Target, minor capsid protein: MQWKPIIVTVKQDSGEEDALGNPIYSKVDIDTFNGRFTEYNQTDFAMLGYDTYSDSRKLLIPNFNRELYDNVVSFTVEGKVYNVDMYKDLTKYGLFYITRYRK

Starting nanobody, with residues numbered sequentially along each chain: QVQLVESGGGLVQAGDSLRLSCAASGRTSDILILGWFRQAPGKERERVASIFVKSGRTDYADSVKGRFTISRDNAKRTLYLQMNTLKPEDTAVYYCAALDAADNLYWGQGTQVTVSS

Computed backbone of the complex, before any changes:
Amino acid sequence: MQWKPIIVTVKQDSGEEDALGNPIYSKVDIDTFNGRFTEYNQTDFAMLGYDTYSDSRKLLIPNFNRELYDNVVSFTVEGKVYNVDMYKDLTKYGLFYITRYRK
Amino acid sequence: QVQLVESGGGLVQAGDSLRLSCAASGRTSDILILGWFRQAPGKERERVASIFVKSGRTDYADSVKGRFTISRDNAKRTLYLQMNTLKPEDTAVYYCAALDAADNLYWGQGTQVTVSS
């Protein structure tokens, strides 16, 4: 299992508003993380099944910043963009369930 | 701990609809995935539908796609399964399931759905 560079895309409040007064959010890439894919366990397979139309994985990231969890939009790993389904905060690691749809 | 209680099962005719409910109580804040399973006599339990709590992404077994809809109501801590166009093959005990952040898998007691022709 190899650790890979991870680009984390997070949303943040830009401090600006649109013409209607709504906050404008921007996306920011953070490239300081490494992570690795890990396998579904029996419980994951039981609950989620396996879908041939999507690339669904778990991504393990050491020392993930707890303040980022609710703002993560996506992960880019080896040029592929994955959306976040859920996460687990394992104290020393962030564990993410992620999905990339094949077109 | 998490307790799950199903309701809404019954005897219906083919083509009818039913809505199952699953009330969740206890430490529900750590629940990450909710799902419906079913078990017909003499068969293994199979997944019917699942929903990620955070993203709302759903997935369905092929046998129920287009007929069943999983949904949830956060305010009431309730998971639903809307079952339309029921077939005799849908006859089973239906179970609610929840997966928490610690990989604990919780099951309800089950509710019987019987579809007659």
């Amino acid at each position: 299992m190899q650790w890979k560079p991870i680009i984390v895309t997070v949303k943040q409040d830009s401090g600006e508003e649109d013409a209607l007064g709504n906050p404008i959010y921007s996306k920011v890439d953070i490239d300081t993380f490494n992570g690795r894919f890990t396998e579904y366990n029996q419980t994951d397979f039981a609950m989620l099944g396996y879908d041939t139309y999507s690339d669904s994985r778990k991504l393990l990231i050491p020392n993930f910043n707890r303040e980022l969890y609710d703002n993560v939009v996506s992960f880019t790993v080896e040029g592929k963009v994955y959306n976040v389904d859920m996460y687990k905060d394992l104290t020393k690691y962030g564990l993410f369930y992620i999905t990339r749809y094949r077109k | 701990q998490v307790q799950l209680v199903e309701s809404g099962g019954g005897l219906v005719q083919a083509g009818d609809s039913l809505r199952l409910s699953c009330a969740a109580s206890g430490r529900t804040s750590d629940i990450l995935i909710l799902g419906w399973f079913r078990q017909a006599p003499g068969k293994e339990r199979e997944r019917v539908a699942s929903i990620f709590v955070k993203s709302g992404r759903t997935d369905y077994a092929d046998s129920v796609k287009g007929r069943f809809t999983i949904s949830r109501d956060n305010a009431k801590r309730t998971l639903y399964l809307q079952m339309n166009t029921l077939k005799p093959e849908d006859t089973a005990v239906y179970y609610c399931a929840a997966l928490d952040a610690a990989d604990n898998l919780y099951w309800g007691q089950g509710t019987q759905v019987t579809v007659s022709s």

All structures and outcomes here came from computed models of the interface, not from measurements.

The first step put serine in place of the binder's Ala101, a CDR3 residue that grazed target Lys88. The predicted consequence for complex formation was essentially nil. Serine also only grazed Lys88, so its hydroxyl probably added little.

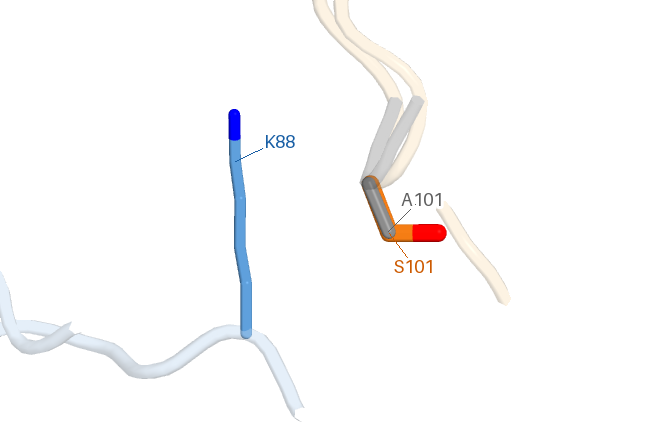
Serine (orange) in place of Ala101 (gray), with target Lys88 (blue). Here and below, any dashes link polar atoms that lie close in one sampled model; the text goes by what most predictions agree on, which may be fewer bonds.

Next came glutamate in place of CDR3 Leu105, which rested on target Met47. With this change, predicted binding weakened. Glutamate merely brushed target Thr43, while Met47 also lost its packing with binder Ile33 and its backbone hydrogen bond with binder Ser50. A charge likely suited this greasy patch poorly.

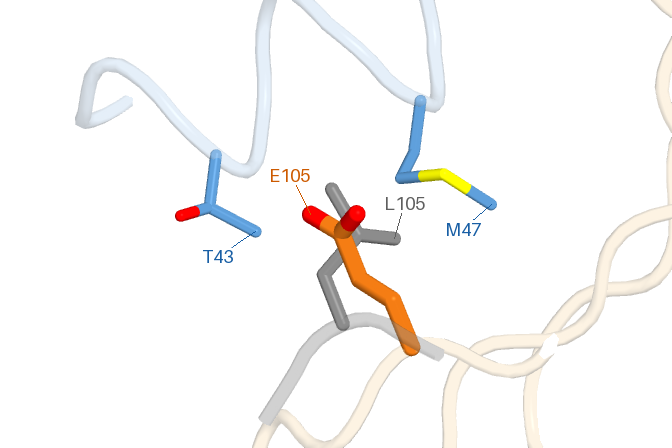
Glutamate in place of Leu105, with target Thr43 and Met47.

Step three tried leucine in place of CDR2 Phe52, which lay against target Leu48, Asp85 and Met86. This lowered the expected affinity. Leucine hardly reached those residues, suggesting that hydrophobicity without the ring's size was insufficient.

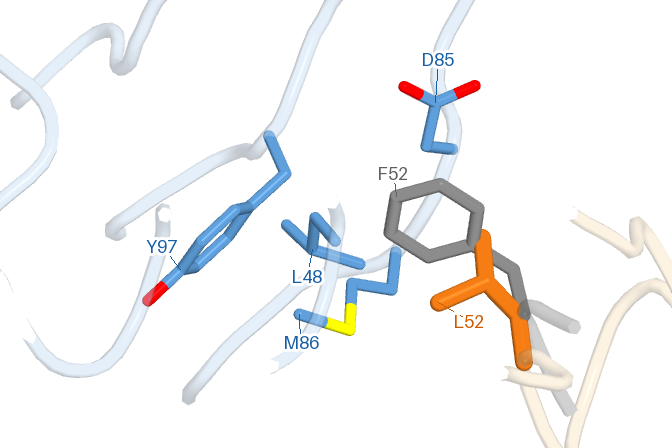
Leucine in place of Phe52, with target Leu48, Asp85 and Met86.

Aspartate then went in place of CDR1 Leu32, which contacted target Met86 and Lys88. Modelled binding came out flat. Aspartate kept only the Met86 packing, and binder Asp103 lost its hydrogen bond to target Asn41. A negative charge near Lys88 may have offset the losses.

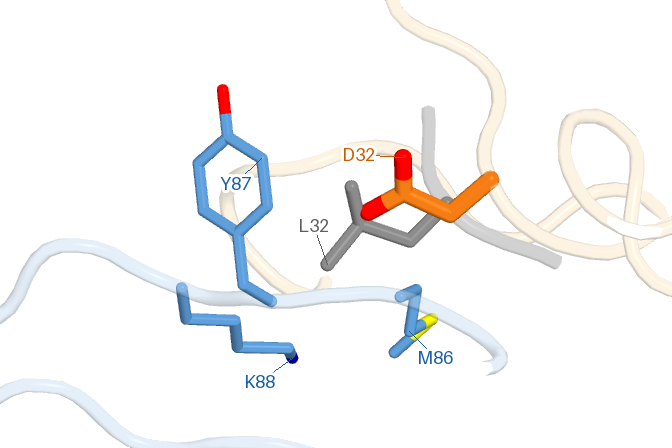
Aspartate in place of Leu32, with target Met86, Tyr87 and Lys88.

Step five put arginine in place of Phe52, the binder's ring against target Leu48, Asp85 and Met86. The prediction was a setback. Arginine kept those contacts and formed a salt bridge with Asp85, but binder Arg57 stopped packing against target Asp85 and Thr99, while gaining a hydrogen bond to target Ser56. The neighboring arginines may have competed for room.

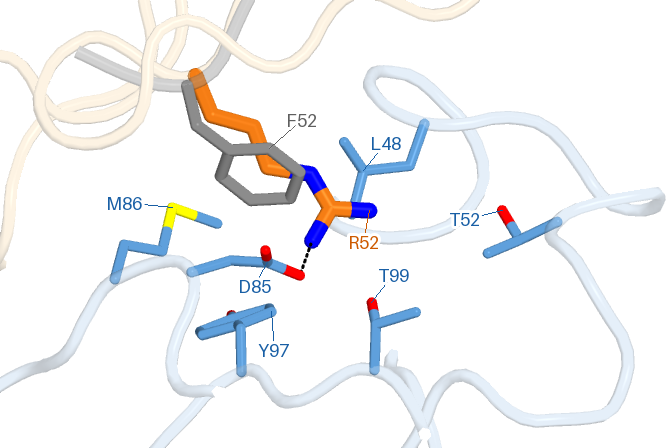
Arginine in place of Phe52, with target Leu48, Asp85, Met86 and Thr99.

Step six combined tryptophan in place of CDR2 Arg57 with tyrosine in place of CDR3 Asp103. The arginine had a salt bridge to target Asp85, a hydrogen bond to Thr99 and contact with Tyr101. The aspartate paired with target Lys88 and hydrogen-bonded to Asn41, close to Asp44. With both changes in place, the binder was predicted to fall far short of the working design. No reliable binding arrangement emerged. Losing the salt bridges was a plausible cause, but neither change could be blamed alone.

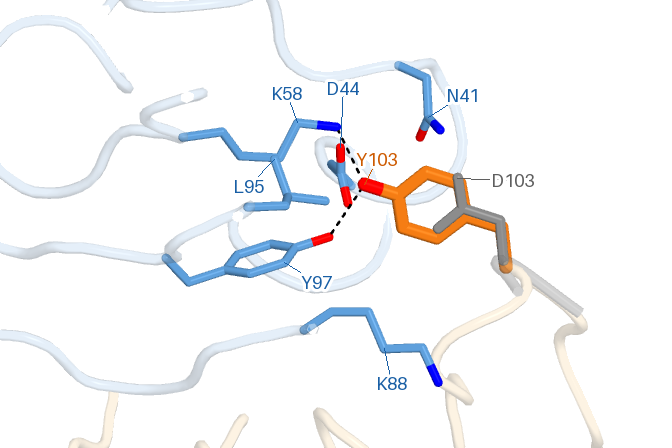
Tyrosine in place of Asp103, with target Asn41, Asp44, Lys88 and Tyr97.

Threonine in place of binder Phe52 again altered the contact with target Leu48, Asp85 and Met86. The computed result for complex formation was a loss. Threonine only skimmed Leu48 and Asp85, and was probably too short to fill the ring's space.

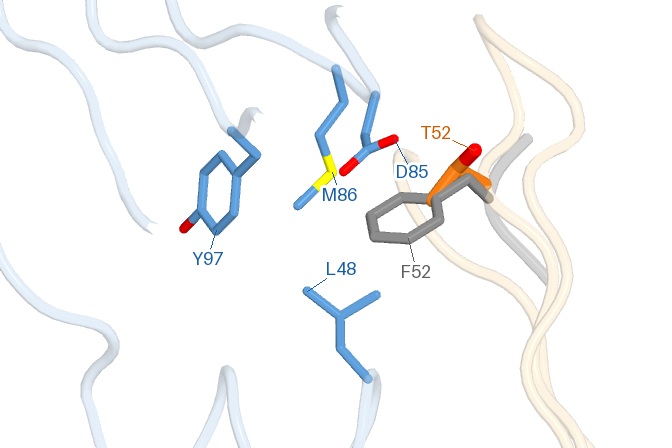
Threonine in place of Phe52, with target Leu48, Asp85 and Met86.

Step eight put tyrosine in place of CDR3 Leu99, which leaned on target Thr43 and Met47. With tyrosine, predicted binding held steady. It kept those contacts, reached target Met86 and hydrogen-bonded to Asp44 and Lys88. Binder Asp103 lost its bond to target Asn41, but also its unfavorable closeness to Asp44. The contacts did not explain the absence of a gain.

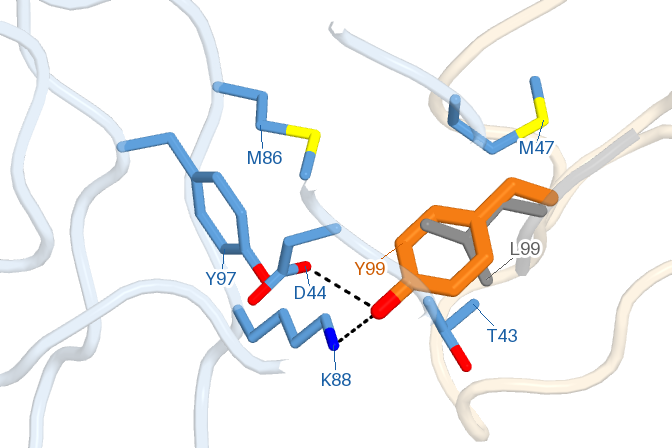
Tyrosine in place of Leu99, with target Thr43, Asp44, Met47, Met86 and Lys88.

Next was aspartate in place of CDR2 Ser55, which sat against target Asp85. This sharply reduced the expected affinity. The binder could not be placed with confidence, plausibly because the new carboxylate repelled Asp85.

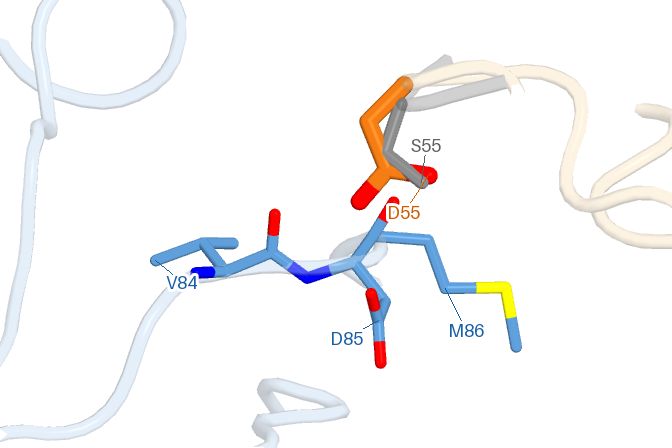
Aspartate in place of Ser55, overlaid on the earlier design's pose, with target Val84, Asp85 and Met86.

Step ten, still on the starting sequence, put glycine in place of CDR1 Leu34, which lightly touched target Met47. Modelled binding was up, and this became the working design. Glycine's contact was just as marginal, so direct packing did not explain the gain. Extra backbone freedom may have let the loop settle differently.

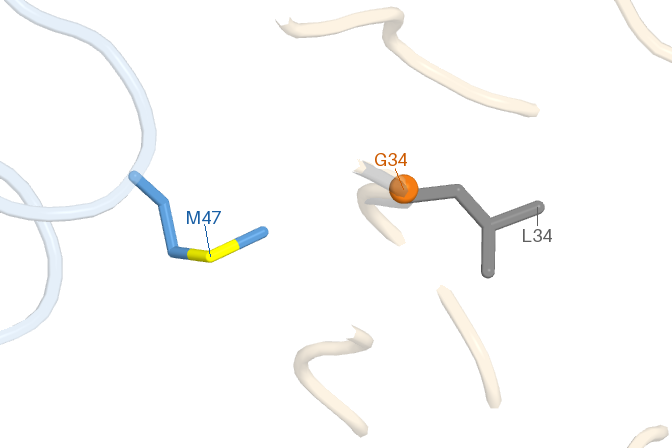
Glycine in place of Leu34, with target Met47.

Step eleven paired glutamate in place of Leu99 with tyrosine in place of Asp103, both in CDR3. The leucine touched target Thr43 and Met47, while the aspartate bridged to target Lys88 near the like-charged Asp44. The prediction was an improvement, and both changes were kept. Glu99 took over the Lys88 salt bridge and retained Met47 contact, though it too lay near Asp44. Tyr103 packed against Thr43 and Lys88 and hydrogen-bonded to target Tyr97. Together they apparently outweighed lost packing of binder Phe52 on Tyr97 and binder Lys54 on target Tyr87.

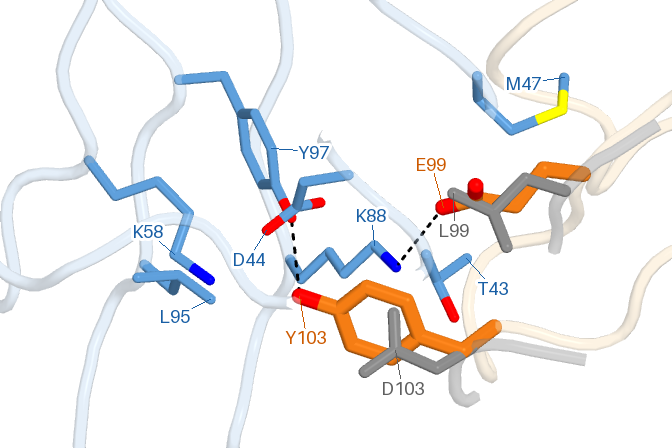
Glutamate in place of Leu99 and tyrosine in place of Asp103, with target Thr43, Asp44, Met47, Lys88 and Tyr97.

Serine then went in place of binder Arg57, which by now formed salt bridges with target Asp51 and Asp85 and both packed against and hydrogen-bonded to Thr99. With serine there, the binder was predicted to underperform the working design. It offered only a hydrogen bond to Asp85, so the lost reach and charge probably mattered.

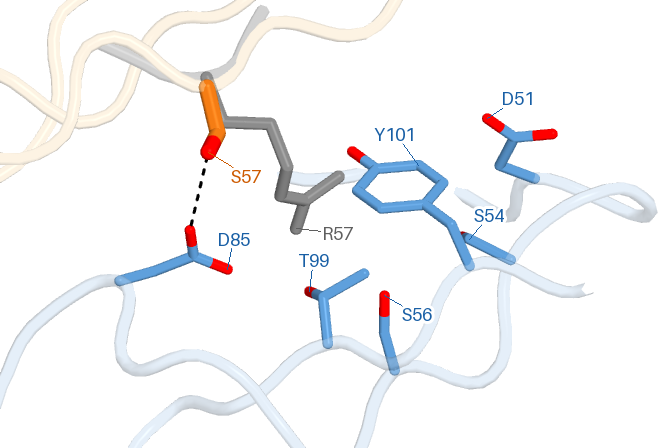
Serine in place of Arg57, with target Asp51, Asp85 and Thr99.

Step thirteen put histidine in place of both Arg57 and Asp59 in CDR2. The arginine engaged target Asp51, Asp85 and Thr99, and the aspartate sat near Asp51's like charge. The pair made no real difference to computed complex formation and was not kept. His57 packed against and hydrogen-bonded to Asp85 and Thr99, while His59 brushed target Leu48 and Ser56. Relief from repulsion may have balanced the lost salt bridges.

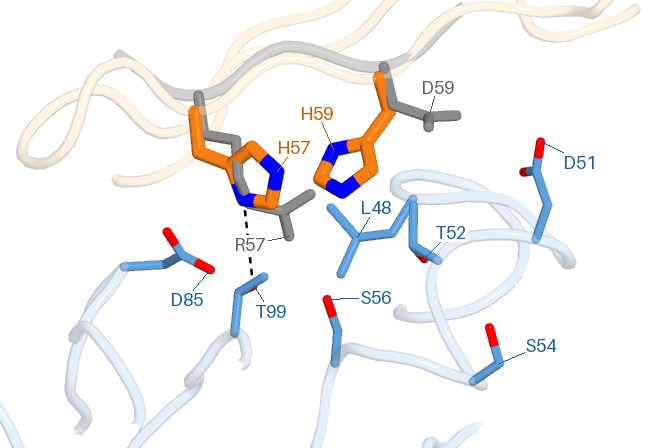
Histidines in place of Arg57 and Asp59, with target Leu48, Asp51, Asp85 and Thr99.

Next came arginine in place of binder Leu32, which lay against target Met86 and Lys88. With this change, predicted binding fell. Arginine kept Met86 and hydrogen-bonded to the backbone of target Tyr87, but lost the Lys88 packing. Since aspartate had lost that packing without penalty, positive charge near Lys88 was the likelier problem.

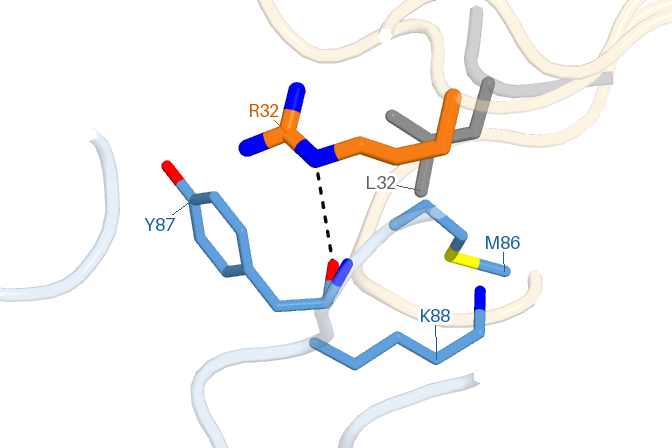
Arginine in place of Leu32, with target Met86, Tyr87 and Lys88.

Step fifteen tried isoleucine in place of binder Asp59, the carboxylate near target Asp51. This raised the expected affinity and joined the working design. Isoleucine settled against target Leu48, likely trading charge repulsion for useful hydrophobic contact.

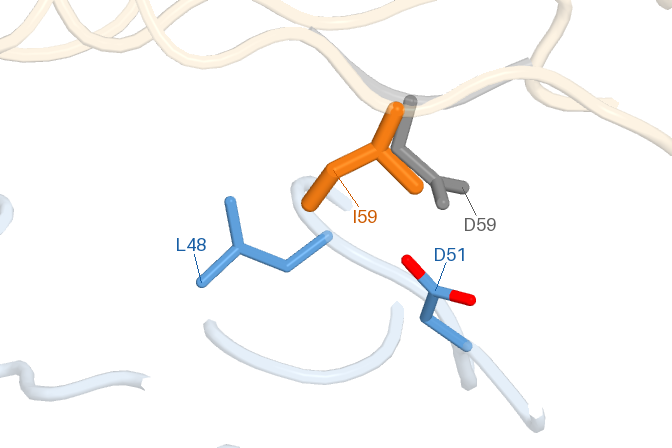
Isoleucine in place of Asp59, with target Leu48 and Asp51.

Aspartate then went in place of binder Phe52, still resting on target Leu48, Asp85 and Met86. Modelled binding was far down, and no trustworthy arrangement of the complex emerged. Removing the ring while placing a negative charge beside Asp85 probably imposed a double cost.

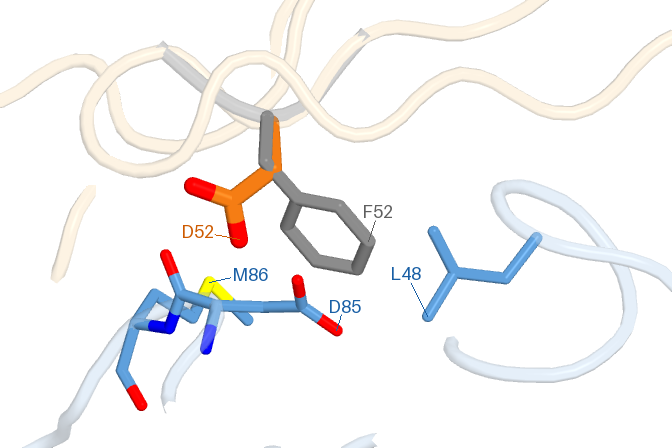
Aspartate in place of Phe52, overlaid on the earlier design's pose, with target Leu48, Asp85 and Met86.

The best design carried Gly34, Ile59, Glu99 and Tyr103. It had a confidently modelled interface and was predicted to bind far better than the start.

Final sequence: QVQLVESGGGLVQAGDSLRLSCAASGRTSDILIGGWFRQAPGKERERVASIFVKSGRTIYADSVKGRFTISRDNAKRTLYLQMNTLKPEDTAVYYCAAEDAAYNLYWGQGTQVTVSS

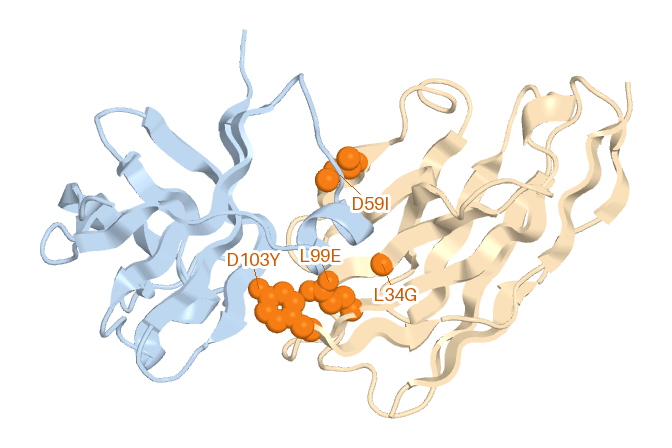
The final complex, with the target pale blue, the binder pale orange and the side chains that differ from the start as orange spheres.

Overall, the predictions favored hydrophobic cover for the target's Met47, Leu48 and Met86. Binder Phe52 beat every replacement tried, leucine beat glutamate at 105, and isoleucine beat aspartate at 59. Binder Ile33, Phe37, Arg47, Ser50 and Ala97 also contacted this patch but were never varied. Glycine was preferred to leucine at 34, for unclear reasons.

Around that patch, the models favored complementary polar groups: the binder's neutral Ser55 beside target Asp85, a side chain at 57 able to reach target Asp85 and Thr99, as arginine did, and the Glu99 and Tyr103 pair around target Lys88. They argued against acidic residues at binder positions 52, 55, 59 and 105, arginine at 32 or 52, and trimming Phe52 or Arg57 down to a small side chain.